# Editing a minibinder against the toxin RelE

The target is the bacterial addiction module toxin RelE: MEIRFFSESVRDFIGSLEEKTRARVYQTIDLFYEAGHTIGLPHSKKIAKDLFELRIRSVQEVRILYTYKQASVVLLHAFIKQSQKIPQKEIKLALQRLSAS

The starting design is a helical minibinder of 87 residues: LPTIPMSELRAILRDLIRNGLDIIYDVMSDAGATDEQITEFALVIVQKRAEKRGRRLSDGQVRLAFDTLAAAVREVRAEAEAARRAQ

Structure prediction before any mutation:
Amino acid sequence: MEIRFFSESVRDFIGSLEEKTRARVYQTIDLFYEAGHTIGLPHSKKIAKDLFELRIRSVQEVRILYTYKQASVVLLHAFIKQSQKIPQKEIKLALQRLSAS
Amino acid sequence: LPTIPMSELRAILRDLIRNGLDIIYDVMSDAGATDEQITEFALVIVQKRAEKRGRRLSDGQVRLAFDTLAAAVREVRAEAEAARRAQ
């Protein structure tokens, strides 16, 4: 299993989460990666071509925008939910990183 | 691949049900998945874990694993519904 961060800032953000939230983020990603990207993740919301959203409900409400690249899951952007709708700036940043990954 | 010993299959099922099924349920039900879809997803993980041990599930073991996971999914759903009503 291989999980990759787009950048050190993404890794640091996830590392800065409250302990239970951080653990649940990694557990969620690990479980979905085990299932394999060949069956897809129809159970995570598709935001755009090759861009997916994972929603982690814990002490903190975390959203992770990610993609599949070969045998890896690449975490493009993570943030704490502050509204029902993902702000466009978060989507634009993730799309920018997707094109660079 | 040789068939997984029954004791090892039970260990994989117990671990997934105890340590992962609630997470799978939360994420997938939030995305609109049915209990059957959630059960099928969990079964894929069981099969992958057997494969990592160099083993496979027989047809009978697939059925047993599915039935076991389906029952566990129903229990997780019931617990989630009870928790929501208590709020």

The site on RelE includes a helical stretch from Arg24 to Ala35, loop residues from Thr38 to Lys45, and a strand from Glu53 to Arg57. Binder helices 1 and 2 face it.

Every structure and binding effect here is computed, not measured. Each step edits the best design so far and is compared with it. Edited residues always belong to the binder, and edits carry forward only where stated.

## Arginine in place of Asn19, glutamate in place of Asp26, isoleucine in place of Val27

Q: What do these three helix 1 edits do?

A: Predicted affinity holds level. Arg19 finds no steady partner, and Glu26 keeps the salt bridge to RelE's Arg24 but loses the one to its Arg57. Ile27 rests on the target's Thr28, whereas valine lies against its Phe32 and Leu54.

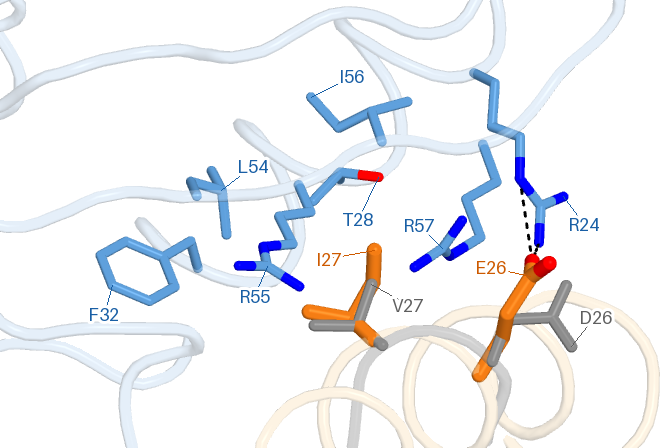
Isoleucine in place of Val27 and glutamate in place of Asp26 near RelE's Arg24, Thr28, Phe32 and Arg57, with old side chains gray, new ones orange and target residues blue. Throughout, dashed lines are the polar contacts of just the one model drawn; the text goes by what most predictions agree on, which may be fewer bonds.

## Leucine in place of Ile23

Q: Does moving a branch point in helix 1 matter?

A: The design performs about the same in silico. Leucine keeps isoleucine's contacts with RelE's Arg24, Gln27 and Leu31, giving up Thr28. A similar aliphatic shape seems sufficient.

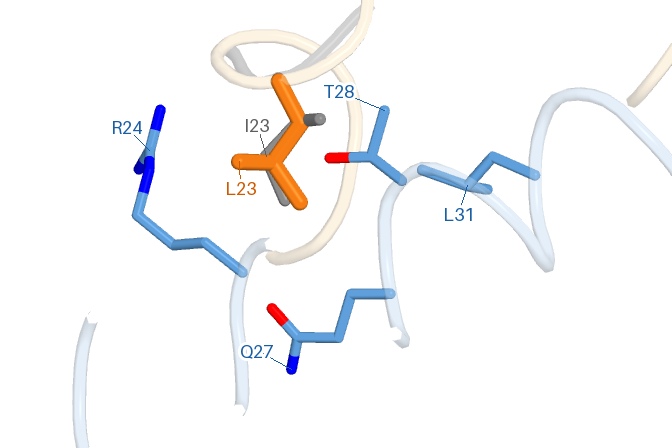
Leucine in place of Ile23, beside RelE's Arg24, Gln27, Thr28 and Leu31.

## Tyrosine in place of Ile23, tyrosine in place of Ala33, valine in place of Ile45

Q: How do two rings and a shorter side chain fare?

A: Predicted affinity falls. The binder cannot be placed reliably, so its new contacts are unknown. Tyrosine may be too bulky for Ile23's seat on the target helix, but this step cannot separate the edits.

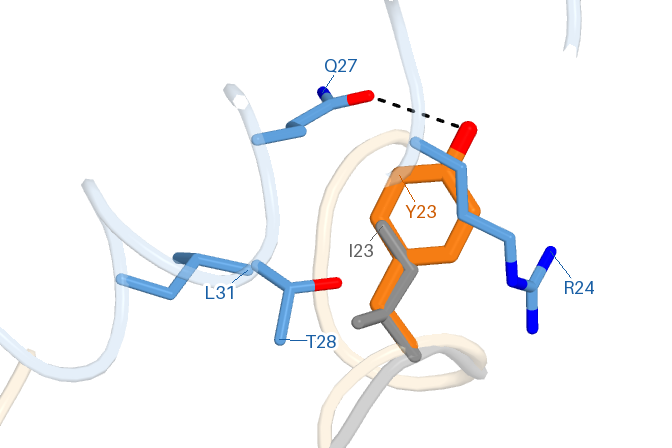
Tyrosine in place of Ile23, with RelE's Arg24, Gln27, Thr28 and Leu31.

## Arginine in place of Gln37, glutamine in place of Lys48, glutamate in place of Arg49

Q: What follows from rearranging the charges on helix 2?

A: This is predicted to destabilize the complex. Arg37 has no steady partner, while Gln48 hydrogen-bonds to RelE's Thr38 and Glu34 backbone. Position 49 loses its salt bridge to that glutamate and now shares its charge, a plausible cost even though binder Lys52 takes over the pairing.

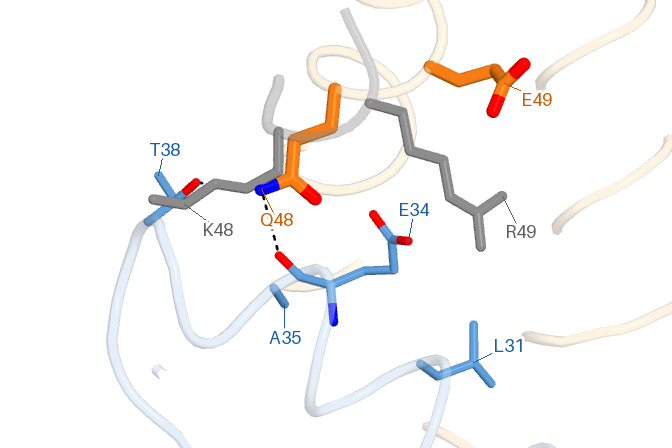
Glutamine in place of Lys48 and glutamate in place of Arg49, near RelE's Glu34 and Thr38.

## Asparagine in place of Val27

Q: What happens when this helix 1 position turns polar?

A: Predicted affinity rises, and the edit is carried forward. Valine lies against RelE's Phe32 and Leu54. Asparagine keeps the Phe32 contact, leans on the target's Arg55 and hydrogen-bonds to its backbone. A short amide probably suits this spot because it can both pack and satisfy a polar group on the strand.

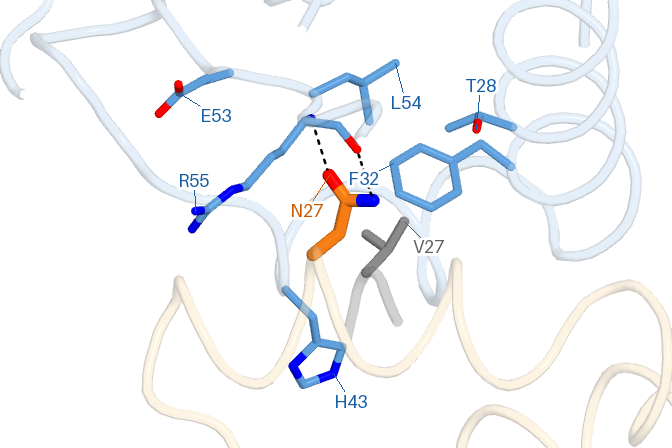
Asparagine in place of Val27, near RelE's Phe32, Leu54 and Arg55.

## Phenylalanine in place of Ile24, lysine in place of Asn27, glutamine in place of Ala31

Q: How does helix 1 respond to three larger side chains?

A: Predicted affinity is far lower, and no reliable binding arrangement emerges. Before these edits, Ile24 grazes RelE's Leu31, Asn27 bonds to its strand, and Ala31 sits against its Ser44. Crowding is a reasonable guess, though no single edit can be blamed.

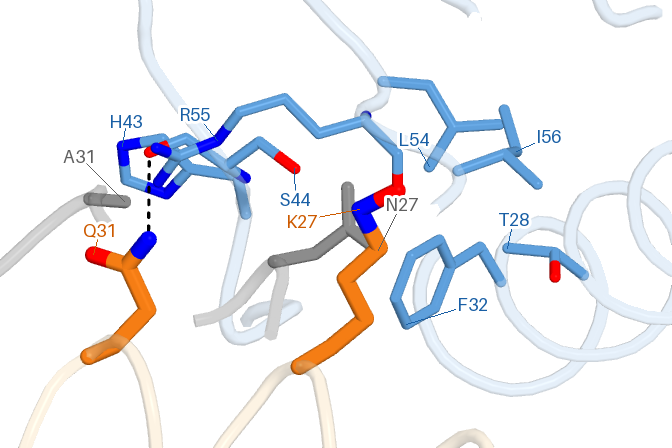
Lysine in place of Asn27 and glutamine in place of Ala31, with RelE's Phe32, Ser44 and Arg55.

## Leucine in place of Gly20, valine in place of Ile45, glutamate in place of Arg49

Q: What comes of editing both helices this way?

A: The design underperforms in silico. Leu20 reaches RelE's Gln27 and Leu31, but binder Ile23 loses both, suggesting displacement. Val45 shifts from the target's Ala35 to its Leu31, and position 49 again loses its salt bridge.

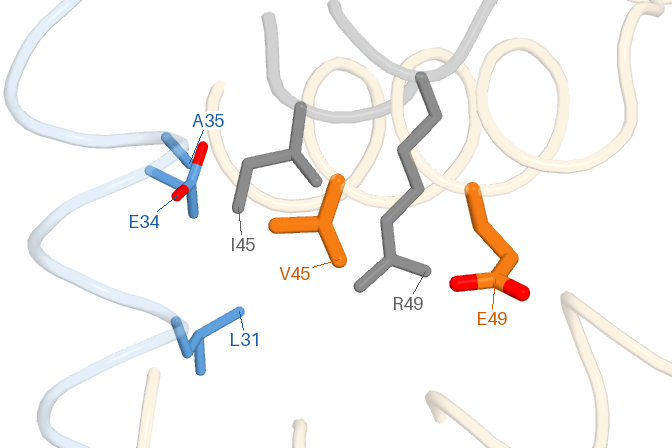
Valine in place of Ile45 and glutamate in place of Arg49, near RelE's Leu31, Glu34 and Ala35.

## Proline in place of Asp59

Q: Does a proline in helix 3 make a difference?

A: Predicted affinity is essentially unchanged. Neither residue steadily touches RelE, and proline is often tolerated near the start of a helix.

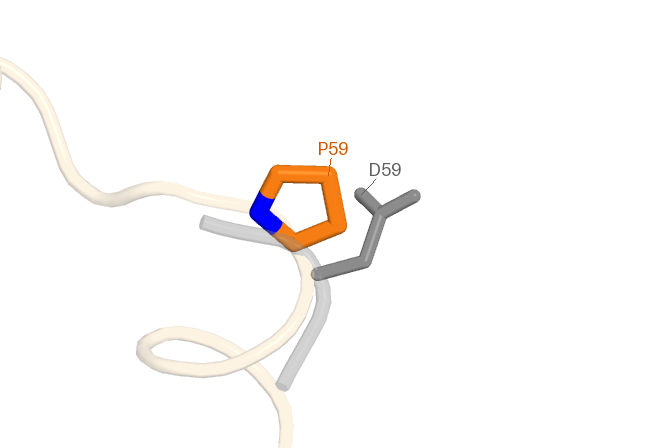
Proline in place of Asp59, with no target residue close enough to draw.

## Arginine in place of Ser29

Q: What does an extra positive charge on helix 1 do?

A: It leaves predicted affinity about where it is. Although its neighbors meet RelE, position 29 has no lasting target contact with either side chain.

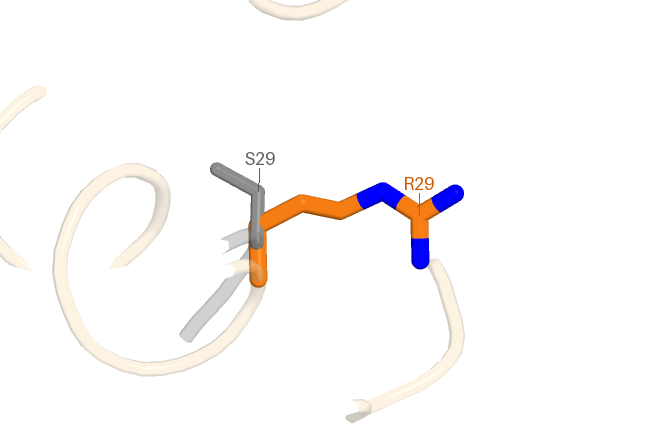
Arginine in place of Ser29, with no target residue within drawing range.

## Tryptophan in place of Asp22, valine in place of Ile45, tyrosine in place of Arg49

Q: What if two charges become rings while position 45 shrinks?

A: The design holds even in silico. Salt bridges to RelE's Arg24 and Glu34 disappear, and Val45 only brushes the target. Tyr49 and binder Lys52 engage the target's Asp30, by a hydrogen bond and a salt bridge respectively, which may compensate.

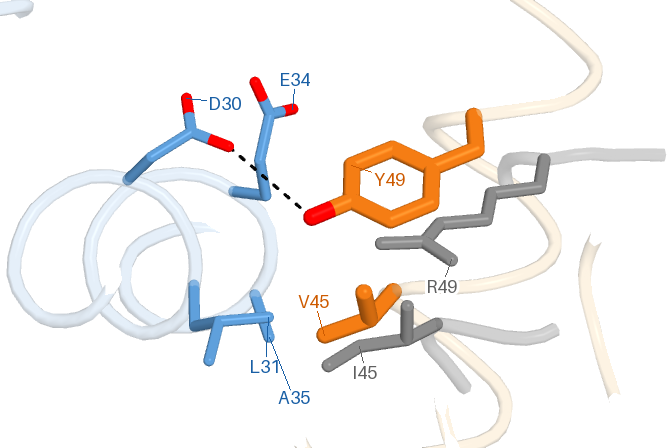
Tyrosine in place of Arg49 and valine in place of Ile45, near RelE's Asp30, Leu31 and Glu34.

## Tyrosine in place of Phe41

Q: Does a hydroxyl on this helix 2 ring matter?

A: Predicted affinity stays similar. The ring keeps RelE's Ala35 and His43, exchanging its Ile39 for Phe32 and Leu41. Either aromatic seems able to cover this largely nonpolar patch.

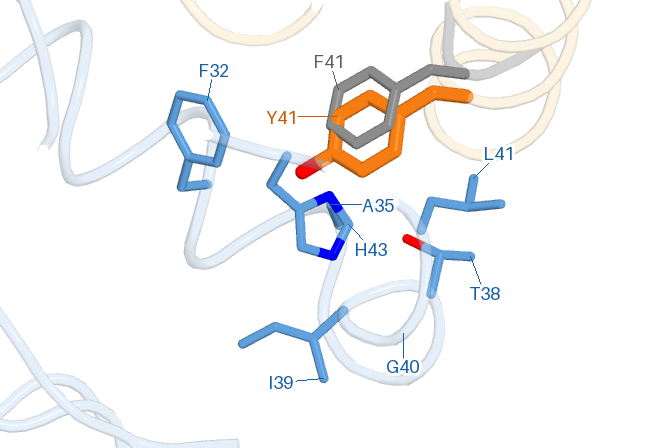
Tyrosine in place of Phe41, near RelE's Phe32, Ala35, Leu41 and His43.

## Alanine in place of Leu16, serine in place of Asn27, glutamate in place of Asp30

Q: How do two shorter side chains and a longer acid fare?

A: Predicted affinity is lower. Ala16 loses a faint touch on RelE's Leu31. Ser27 keeps the bond to the target's Arg55 backbone but no longer packs against that residue, so the bond alone may not suffice. Glu30 trades its salt bridge to RelE's Arg55 for Arg63 and Lys81, and nears the target's like-charged Glu61.

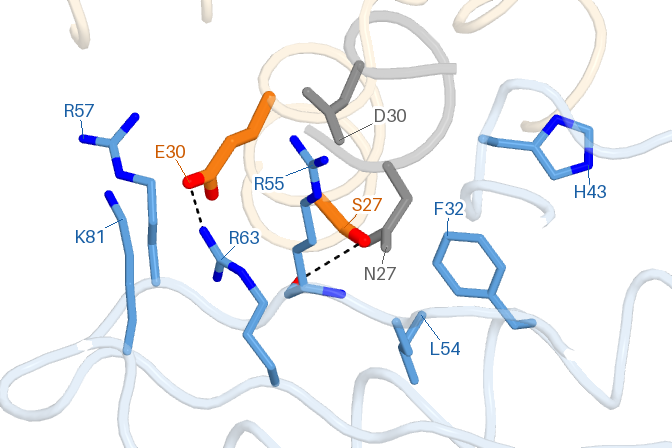
Serine in place of Asn27 and glutamate in place of Asp30, near RelE's Phe32, Arg55, Arg63 and Lys81.

## Tryptophan in place of Asn27

Q: What does the largest side chain do here?

A: It is predicted to destabilize the complex. The ring spreads over RelE's Leu31, Phe32, Pro42 and Leu54, but the backbone hydrogen bond vanishes. Binder Met28 and Ile45 also lose their partners, the target's His43 and Ala35, suggesting that the bulk shifts the interface.

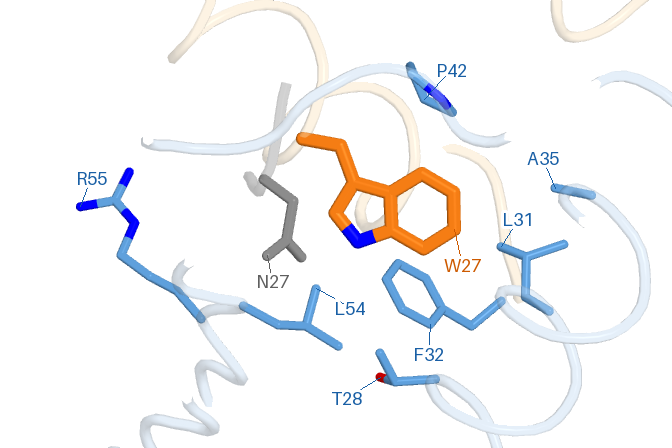
Tryptophan in place of Asn27, near RelE's Leu31, Phe32, Pro42 and Leu54.

## Phenylalanine in place of Leu16, tyrosine in place of Lys48, glutamate in place of Arg49

Q: What results from two aromatics and a charge reversal?

A: The trio underperforms in silico. Phe16, like leucine, only skims RelE's Leu31, and Tyr48 settles against its Glu34. Glu49 puts a negative charge beside that same glutamate. Every design with Glu49 has fared worse, which fits repulsion, although the edit never appears alone.

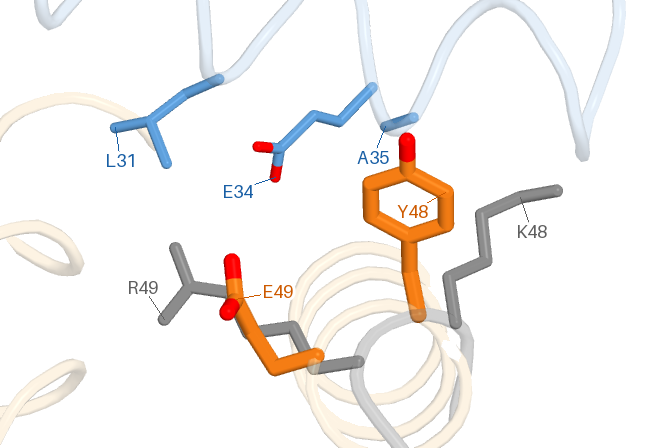
Tyrosine in place of Lys48 and glutamate in place of Arg49, beside RelE's Glu34.

## Valine in place of Leu16, phenylalanine in place of Ile23, phenylalanine in place of Asp30

Q: How does helix 1 fare with these nonpolar residues?

A: Predicted affinity falls sharply. Val16 has no steady contact, and Phe23 loses RelE's Thr28 and Leu31. Phe30 lies against the target's Lys45 and Arg55 but cannot form aspartate's salt bridge. Poorer fit and lost charge pairing may both contribute.

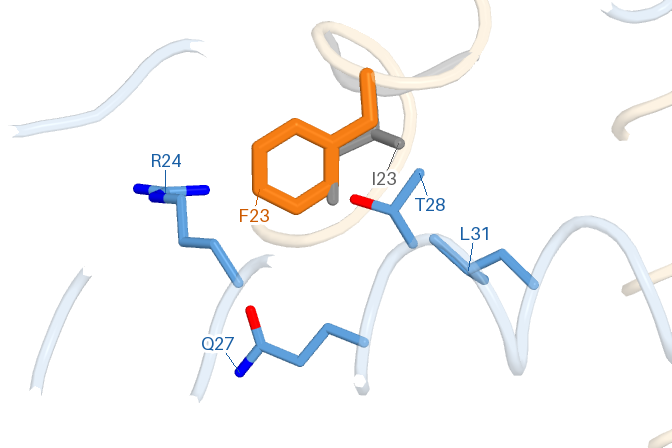
Phenylalanine in place of Ile23, with RelE's Arg24, Gln27, Thr28 and Leu31.

## Threonine in place of Ile45

Q: What does a smaller, polar residue do on helix 2?

A: Little changes in predicted affinity. Packing against RelE's Ala35 fades to a light touch. Meanwhile, binder Ile24 meets the target's Leu31 and binder Lys48 hydrogen-bonds to its Thr38, perhaps offsetting the loss.

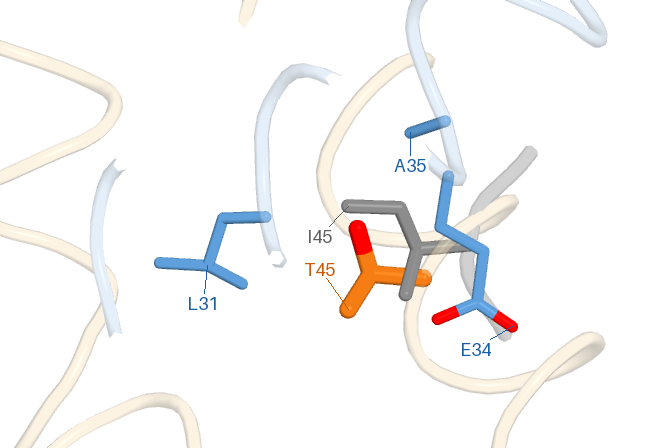
Threonine in place of Ile45, near RelE's Leu31, Glu34 and Ala35.

## Glutamate in place of Gly20, histidine in place of Met28, serine in place of Ala80

Q: What do three more polar residues bring?

A: Together they are predicted to destabilize the complex. Glu20 rests on RelE's Leu31, His28 trades the target's His43 for Phe32 and Pro42, and Ser80 stays clear of the interface. Polar groups against nonpolar surfaces may be costly to strip of water.

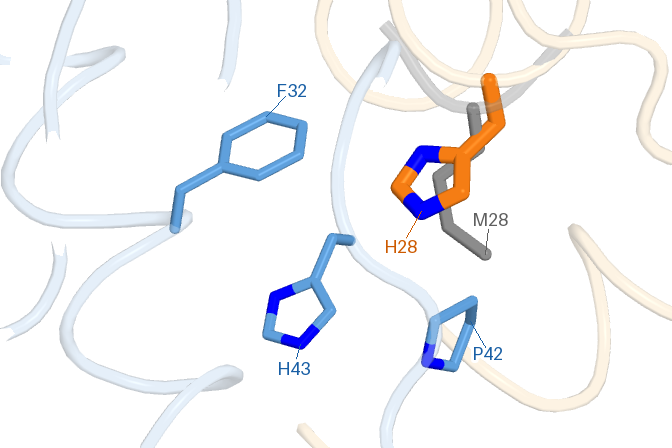
Histidine in place of Met28, near RelE's Phe32, Pro42 and His43.

## Aspartate in place of Asn19

Q: Does turning this helix 1 amide into an acid matter?

A: Predicted affinity scarcely moves. Both residues only graze RelE's Gln27, which probably leaves the charge little to act on.

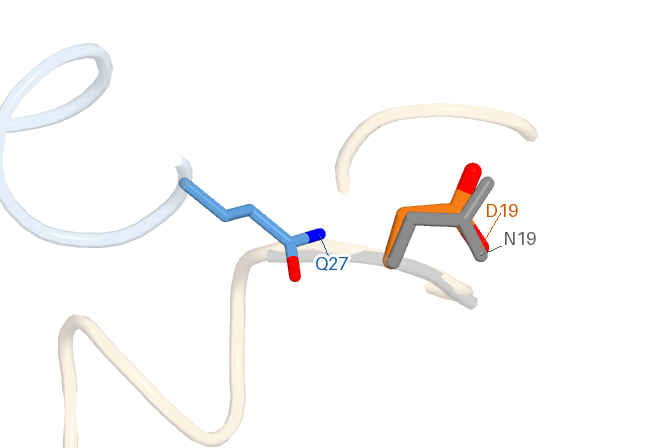
Aspartate in place of Asn19, beside RelE's Gln27.

## Leucine in place of Met28, tyrosine in place of Arg55, alanine in place of Glu79

Q: What comes of editing helix 1, a loop and helix 3 together?

A: The design outperforms in silico, and all three edits are carried forward. Leu28 keeps methionine's contact with RelE's His43 and adds Phe32 and Pro42, a patch that should suit a nonpolar side chain. Binder Ala33 also reaches that proline. Binder positions 55 and 79 have no steady target contact before or after, so leucine is the likeliest cause, though it is not tested alone.

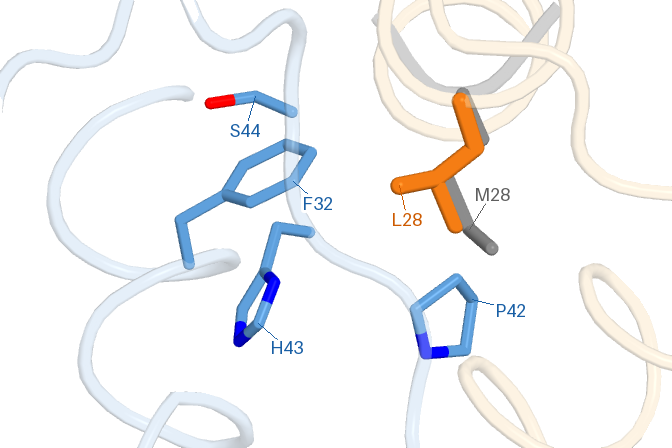
Leucine in place of Met28, near RelE's Phe32, Pro42 and His43.

## The final design

The best design overall combines Asn27, Leu28, Tyr55 and Ala79. Its predicted affinity is far higher than the starting design's, and its interface is modelled with confidence.

Its sequence is: LPTIPMSELRAILRDLIRNGLDIIYDNLSDAGATDEQITEFALVIVQKRAEKRGYRLSDGQVRLAFDTLAAAVREVRAAAEAARRAQ

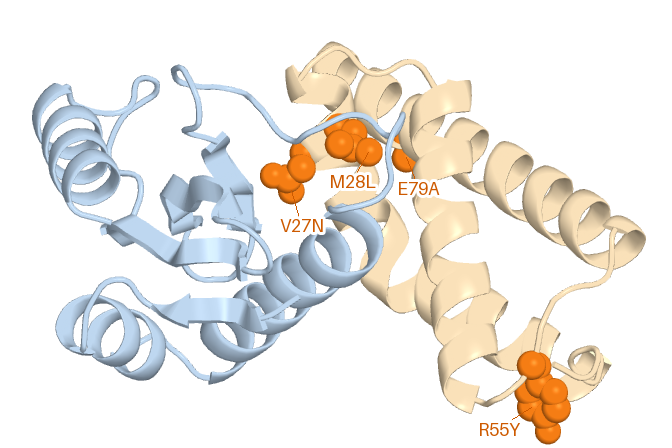
The final complex, with RelE pale blue, the binder pale orange and side chains that differ from the start as orange spheres.

## What RelE wants from a binder

The predictions favor an interface centered on helix 1. Binder position 23 suits isoleucine or leucine against the target helix. Position 27 does best with asparagine, which packs against RelE's Phe32 and Leu54 while bonding to its Arg55 backbone. Position 28 appears to favor leucine over the target's Phe32, Pro42 and His43.

On helix 2, either phenylalanine or tyrosine serves at position 41, while position 45 tolerates smaller residues. Binder Asp22, Asp26, Asp30 and Arg49 pair with RelE's Arg24, Arg57, Arg55 and Glu34, respectively, though not every salt bridge appears essential.

The predictions argue most directly against tryptophan at 27. Combined edits also caution against aromatics at 23, lysine or serine at 27, histidine at 28, replacing Asp30, enlarging Gly20, and glutamate at 49.